Designing a minibinder against acyl-CoA thioester hydrolase

The binder covered a surface made mostly of loops, with some strand, on an acyl-CoA thioester hydrolase from Eubacteriales. Nonpolar side chains lay there alongside lysines, asparagines and exposed backbone. All structures and binding outcomes here were computed, not measured.

Target sequence: MPAVDTKIRVRYKETDRMGVVHHSNYYTWFEIGRGEYMRARGMTYRSMEEKGWMLPVIETRCFYKQPAKYDDTVIVRTRMAEFKGVRLKMEYEVIREEDGALLAKGYTVHAITDSNLKPVNIKKADPELYRFFMECLER

Starting binder, 67 residues: DDDEDDRMILTAVLLLLQQLDPDNPEDRRLAEGLREVVEEYRRSPNERIRRQAERVLARIEAFLRRR

Modelled complex:
Amino acid sequence: MPAVDTKIRVRYKETDRMGVVHHSNYYTWFEIGRGEYMRARGMTYRSMEEKGWMLPVIETRCFYKQPAKYDDTVIVRTRMAEFKGVRLKMEYEVIREEDGALLAKGYTVHAITDSNLKPVNIKKADPELYRFFMECLER
Amino acid sequence: DDDEDDRMILTAVLLLLQQLDPDNPEDRRLAEGLREVVEEYRRSPNERIRRQAERVLARIEAFLRRR
């Protein structure tokens, strides 16, 4: 199952006085990478929202390896790791472009809900979306 | 397995509830919707699912009583 790479330039406002990226920014980078993943696979968050579906995060974690610094370009490598019709898991690697260093890795787990935050099993509710996510797991 | 899916839905409800603010009126409306979802599982033929549903309902009721 192919990953999607997203390039992000670290900004000064994302860093502390020593130019080191605040840990909270990694979750924002995960969100950006996840959005680009969906777009690259042909299903945007907007299109899912128009169909009445949401993917709220119910668990997230980041494992920090080396700090990202001001003016680094990082690659957020995003892939779908698990999917069952009621939830999915995305995995992320944050890689410094210049030297290929692994800066962080992590994951998010999402419930699949309607627009009123009610969990659903999309296998029955939207078979087209179900197949889309199953294909994201497959090659 | 349908019982696995039901367990996952009930677990998702609990985790979503934990992200809601009982002082936010919109979040209270969402919690009421989560209660509606869980109510269907009180009639599950599986005793473990019924028991999980009761525990989750108790948590939602406690959430709605706070303010």
């Amino acid at each position: 199952m192919p990953a999607v790479d997203t390039k992000i330039r670290v900004r000064y406002k994302e860093t502390d006085r020593m130019g080191v990226v605040h840990h909270s920014n990694y979750y924002t980078w995960f969100e950006i990478g996840r959005g680009e993943y969906m777009r690259a696979r042909g299903m945007t968050y907007r299109s899912m929202e128009e169909k009445g579906w949401m993917l709220p995060v119910i668990e997230t974690r980041c494992f920090y390896k080396q700090p990202a610094k001001y003016d680094d370009t990082v690659i957020v490598r995003t892939r779908m790791a698990e999917f069952k019709g009621v939830r999915l898991k995305m995995e992320y690697e944050v890689i410094r472009e210049e030297d290929g260093a692994l800066l962080a890795k992590g994951y998010t787990v999402h419930a699949i809900t309607d627009s009123n935050l009610k969990p659903v099993n999309i296998k029955k509710a939207d078979p087209e979306l179900y197949r889309f996510f199953m294909e994201c797991l497959e090659r | 397995d349908d019982d696995e899916d039901d367990r996952m839905i009930l677990t998702a409800v609990l985790l979503l509830l934990q992200q809601l603010d009982p002082d936010n009126p919109e979040d209270r409306r969402l919690a009421e919707g989560l209660r509606e979802v869980v109510e269907e599982y009180r009639r599950s033929p599986n005793e473990r699912i019924r028991r999980q549903a009761e525990r989750v309902l108790a948590r939602i009721e406690a959430f709605l009583r706070r303010r």

The binder's first helix lay against target Pro56, Ile58, Val86 and Pro119, and its second against target Asn116, Leu117 and Lys118. Each trial added a mutation to the baseline, meaning the best design so far.

The first trial changed binder glycine 33, in the second helix, to glutamate. The glycine had only grazed target Lys118. The variant was predicted to bind far worse. It had no reliable placement, suggesting that any attraction to the lysine failed to offset the added bulk.

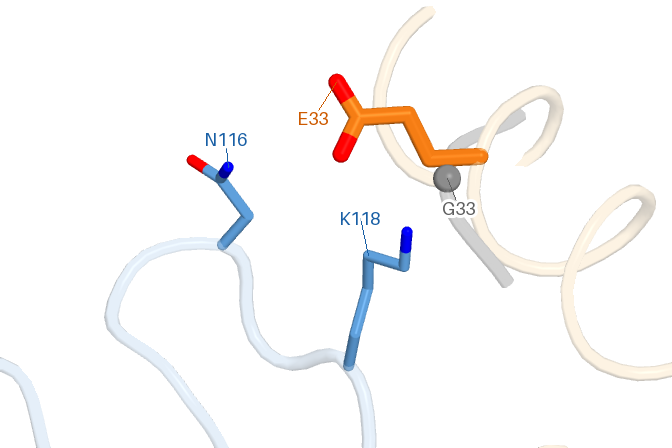
Glycine 33 to glutamate near target Asn116 and Lys118, with the old residue gray, the new orange and the target's residues blue. Each close-up shows one of several predicted models, with close polar atoms joined by dashes; the text follows the consensus of the predictions, so the two can differ.

Next, the same glycine 33 beside target Lys118 went to alanine. Modelling suggested much poorer binding. The new contacts were uncertain, but with even a methyl group disfavored, space here was probably tight.

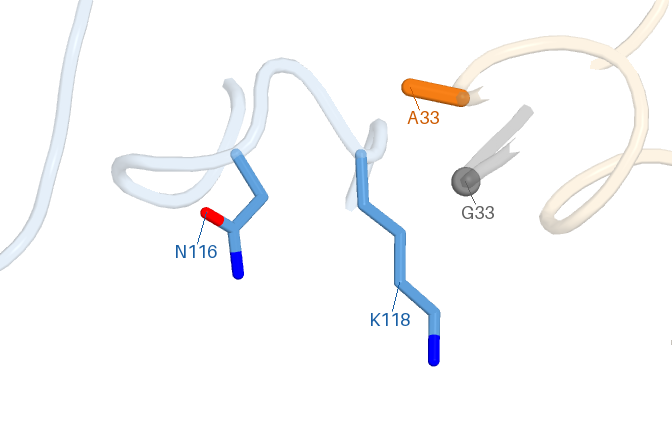
Glycine 33 to alanine, with target Asn116 and Lys118.

The third trial changed binder leucine 16 to glutamate. This first-helix leucine had nestled among target Pro56, Ile58, Leu117 and Pro119. The predicted association was far weaker than in the baseline. No dependable arrangement emerged, plausibly because burying a charge among nonpolar groups is costly.

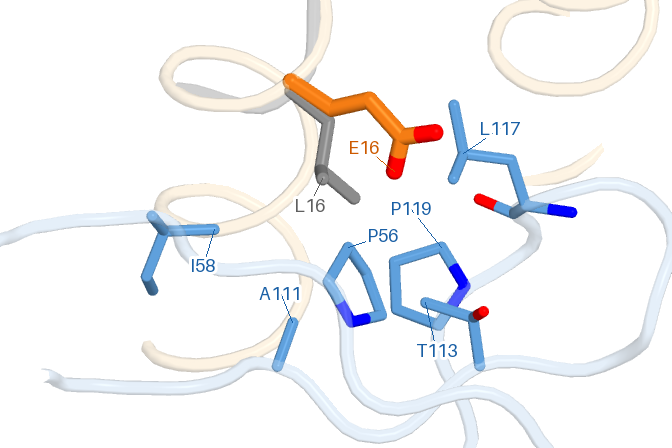
Leucine 16 to glutamate, overlaid on the earlier pose, with target Pro56, Ile58, Leu117 and Pro119.

Leucine 16 to alanine shortened the binder's side chain in that same cluster. Judged against the baseline, the modelled hold was much looser. The binding position was unresolved; alanine presumably could not reach the leucine's partners.

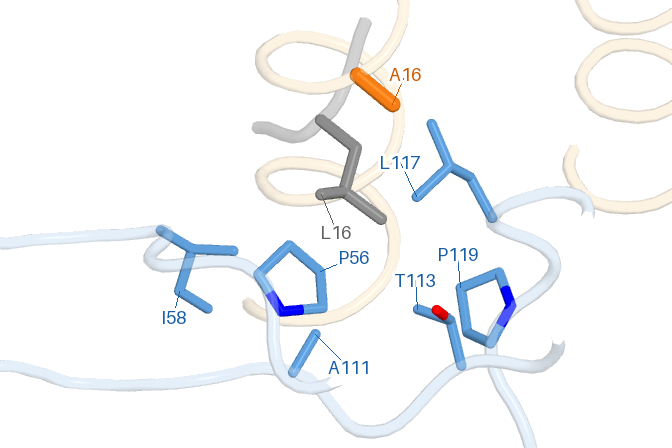
Leucine 16 to alanine, with target Pro56, Ile58, Leu117 and Pro119.

The fifth trial changed binder isoleucine 9, which rested on target Val86 from the first helix, to valine. The variant was predicted to bind far worse. It could not be placed with confidence, hinting that the extra carbon mattered for reaching Val86.

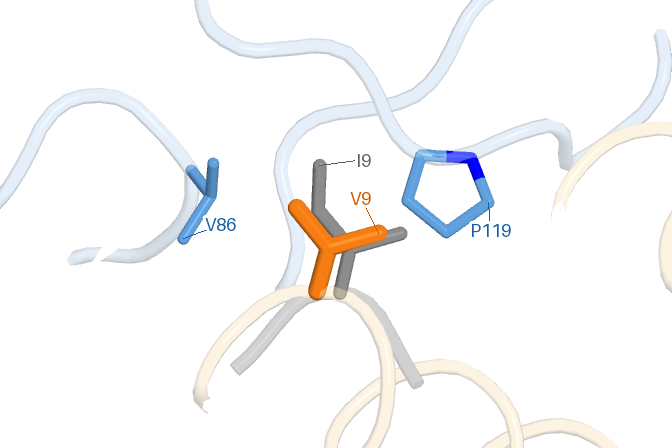
Isoleucine 9 to valine, with target Val86 and Pro119.

Binder leucine 16 to phenylalanine put a ring where the leucine had met the target's nonpolar cluster. The calculation suggested much poorer binding. No trustworthy contacts emerged, but a likely lesson was that shape mattered as well as hydrophobicity.

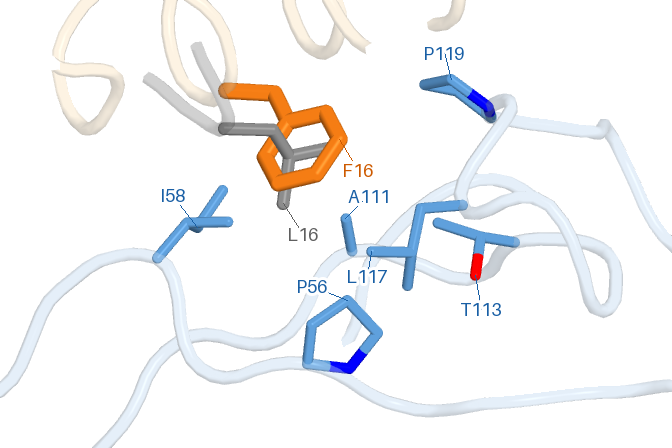
Leucine 16 to phenylalanine, with target Pro56, Ile58, Leu117 and Pro119.

The seventh trial changed binder glutamate 36, in the second helix, to alanine. The glutamate had formed a salt bridge with target Lys118. The computed association was weaker than in the baseline. Placement was uncertain, and loss of the charge pair was the likely cause.

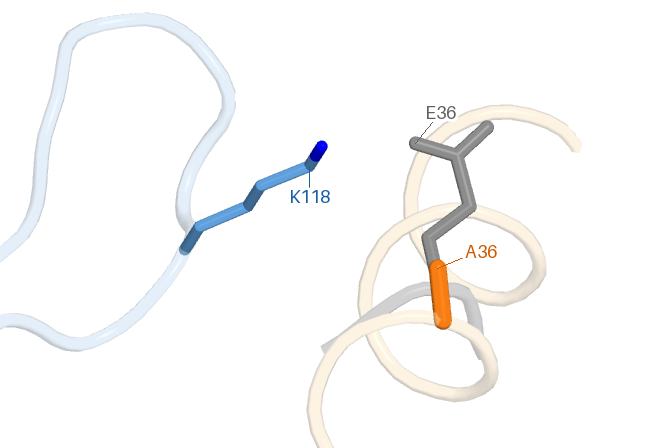
Glutamate 36 to alanine, with target Lys118.

Valine 37 to isoleucine lengthened a second-helix binder residue that had leaned on target Lys118. Against the baseline, the predicted hold was far looser. The complex was poorly defined; perhaps the valine's compact nonpolar shape suited the space beside this loop.

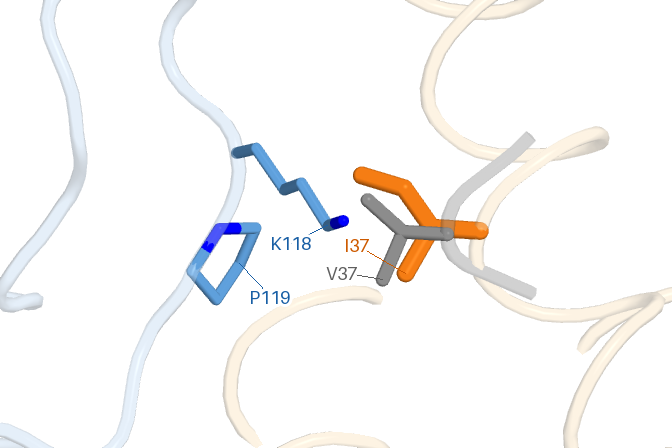
Valine 37 to isoleucine, with target Lys118 and Pro119.

The ninth trial changed binder leucine 16, the partner of target Pro56, Ile58, Leu117 and Pro119, to tryptophan. The variant was predicted to bind far worse. It found no convincing fit. With smaller, charged and aromatic replacements all disfavored, the site appeared to select for leucine's size and shape.

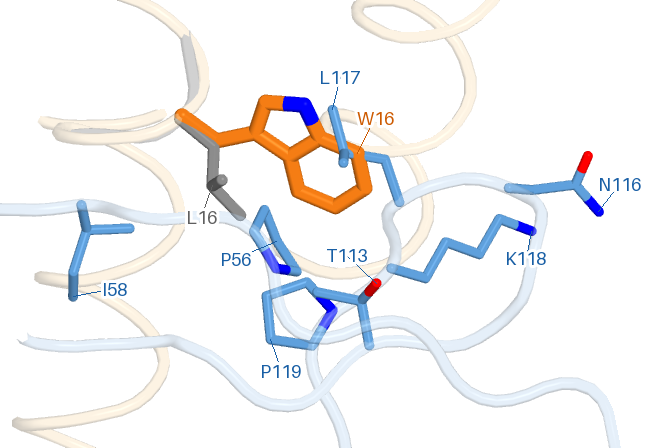
Leucine 16 to tryptophan, overlaid on the earlier pose, with target Pro56, Ile58, Leu117 and Pro119.

Binder glycine 33 to glutamine placed a neutral polar side chain where the glycine had brushed target Lys118. Modelling suggested much poorer binding. Contacts were again unresolved, and crowding was the simplest explanation for all three replacements.

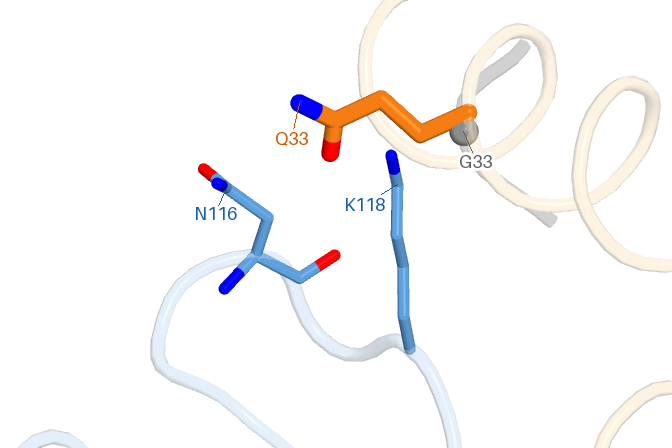
Glycine 33 to glutamine, overlaid on the earlier pose, with target Asn116 and Lys118.

The eleventh trial changed binder leucine 30, which lay against target Asn116 and Leu117 from the second helix, to tyrosine. The predicted association was far weaker than in the baseline. No reliable geometry resulted, possibly because the rigid ring fitted poorly against the loop.

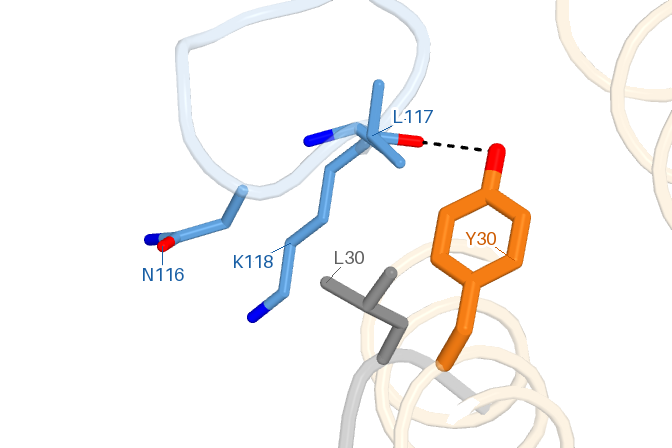
Leucine 30 to tyrosine, with target Asn116, Leu117 and Lys118.

Binder glutamate 36 to leucine replaced the charged partner of target Lys118 with a hydrocarbon. Relative to the baseline, the modelled hold was much looser. The binder's position was uncertain. As with alanine, the missing salt bridge probably contributed, though the larger penalty went unexplained.

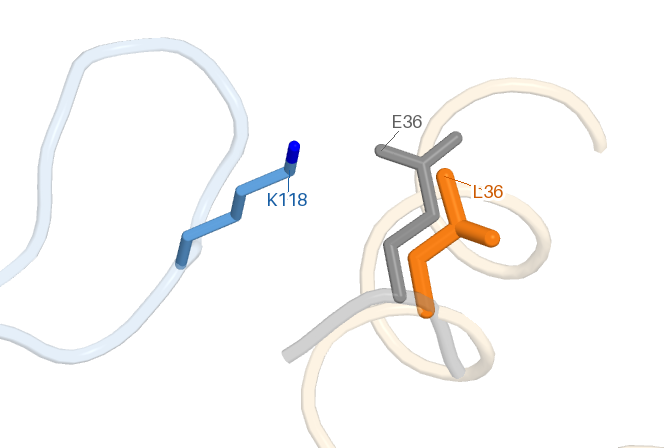
Glutamate 36 to leucine, with target Lys118.

The thirteenth trial changed binder valine 13, which pressed on target Pro119 from the first helix, to alanine. The variant was predicted to bind better and became the baseline. Ala13 only skimmed Pro119, but neighboring binder Ala12 now sat against that proline. The smaller side chain may have let the helix settle closer.

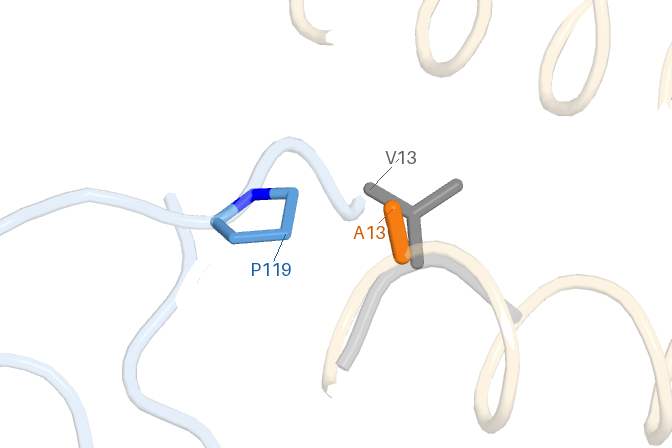
Valine 13 to alanine, with target Pro119.

With Ala13 carried forward, binder leucine 30 to phenylalanine altered the residue facing target Asn116 and Leu117. The calculation suggested much poorer binding. No clear docking emerged. Since tyrosine had fared similarly, the ring itself, more than the hydroxyl, seemed the difficulty.

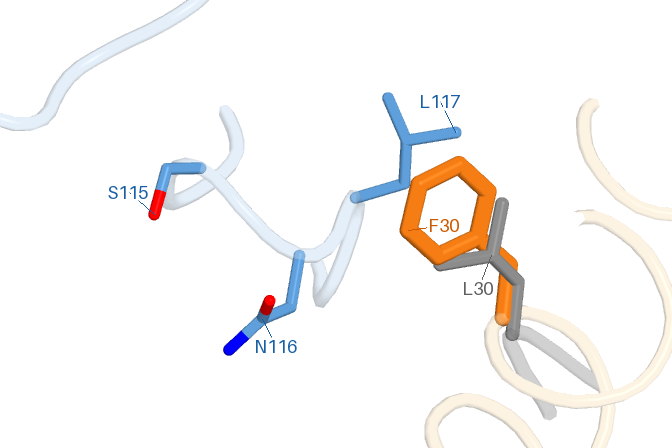
Leucine 30 to phenylalanine, with target Ser115, Asn116 and Leu117.

The fifteenth trial changed binder leucine 20, a loop residue in glancing contact with target Leu117, to isoleucine. The predicted association was far weaker than in the baseline. The variant had no dependable placement, and so slight an original contact did not explain the loss.

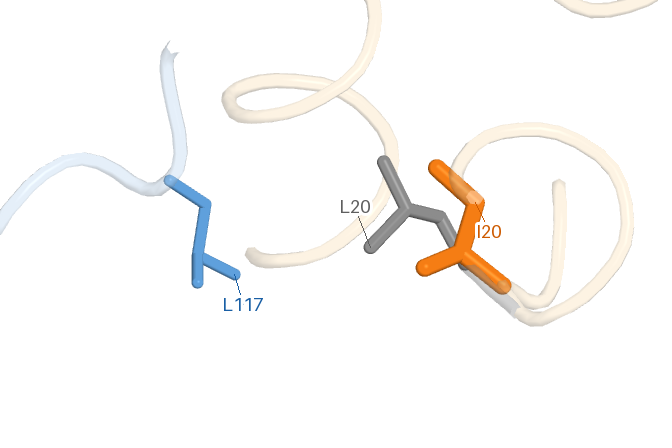
Leucine 20 to isoleucine, with target Leu117.

Binder valine 37 to glutamate put a negative charge where the valine had touched target Lys118. Judged against the baseline, the computed hold was far looser. No salt bridge could be established from the uncertain model. Lysine has a long hydrocarbon stem, and this result, like that for isoleucine, suggested a preference for compact packing beside it.

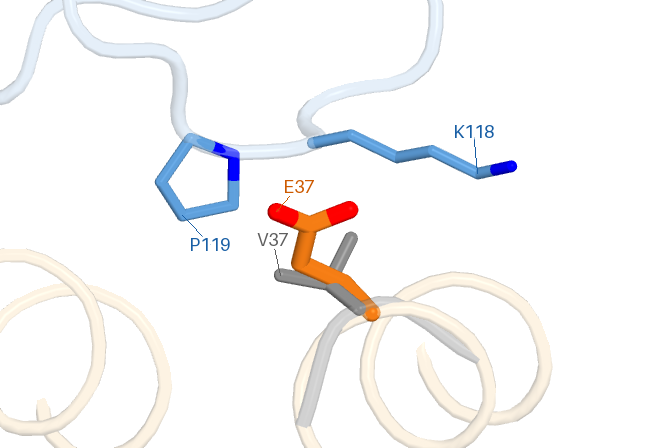
Valine 37 to glutamate, with target Lys118 and Pro119.

The seventeenth trial changed binder alanine 12, in the first helix and now resting on target Pro119, to asparagine. The variant was predicted to bind far better and became the baseline. Asn12 hydrogen-bonded to target Arg87 and the backbone of target Val86, while fitting against Arg87, Ala111 and Pro119. Elsewhere, binder Val37 gained contact with target Pro119, and binder Met8 lost contact with target Lys84. The amide probably helped by filling space while finding polar partners that alanine's methyl could not use.

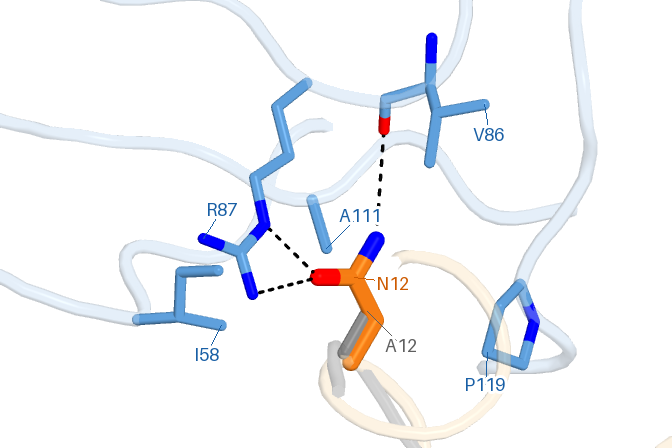
Alanine 12 to asparagine, with target Val86, Arg87, Ala111 and Pro119.

With Asn12 and Ala13 retained, aspartate 1 to serine changed the binder's opening loop, where the aspartate had made no lasting target contact. Modelling suggested much poorer binding. Ser1 made no lasting contact either, but the binder shifted. Its Asp2 formed a salt bridge with target Lys123, its Asp5 touched that lysine, and its Met8 regained target Lys84. Meanwhile, binder Asp5 and Ile9 left target Val86, and Asp5 lost its hydrogen bond to target Asn121. The losses apparently outweighed the gains, though the contacts did not explain why the binder moved.

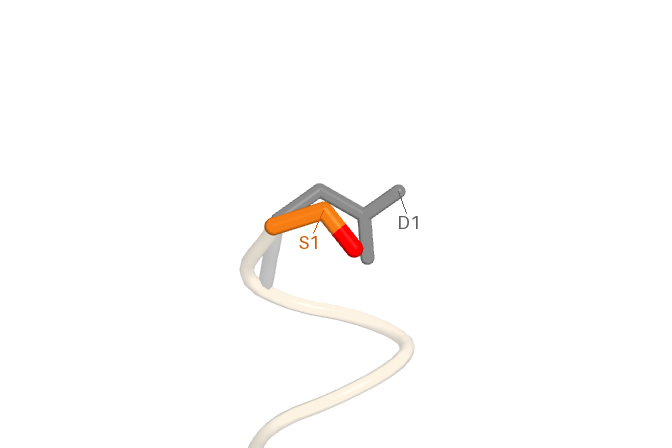
Aspartate 1 to serine, with the old binder overlaid on the new pose and no target residue near enough to draw.

The best design carried valine 13 to alanine and alanine 12 to asparagine. It was predicted to bind far better than the starting design, with a confidently modelled interface.

Final binder: DDDEDDRMILTNALLLLQQLDPDNPEDRRLAEGLREVVEEYRRSPNERIRRQAERVLARIEAFLRRR

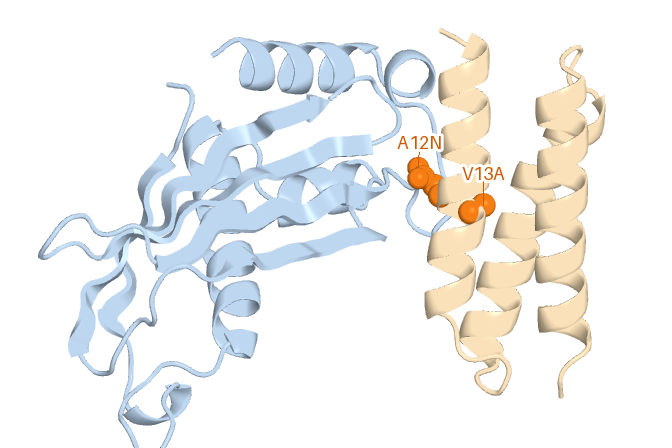
The final complex, with the target pale blue, the binder pale orange and the side chains that differ from the start as orange spheres.

Overall, the predictions favored closely fitted aliphatic side chains on the binder: Ile9 on target Val86, Pro119 and Val120; Leu16 among Pro56, Ile58, Leu117 and Pro119; Leu30 against Asn116 and Leu117; and Val37 against Lys118 and Pro119. They favored polar residues with specific partners, notably binder Asn12 at target Val86 and Arg87, and binder Glu36 at target Lys118. Hydrogen bonds from binder Asp5, Gln19 and Arg29 to target Asn121, the Val57 backbone and Asn116, respectively, persisted, though those binder residues were never varied.

The predictions also favored keeping the binder small at Ala13 and Gly33, and retaining Asp1 and Leu20 despite their minimal contact. The changes they disfavored were rings at binder positions 16 and 30, negative charge at 16 and 37, shortening at 9 and 16, added bulk at 33 and 37, and removal of the charge at 36.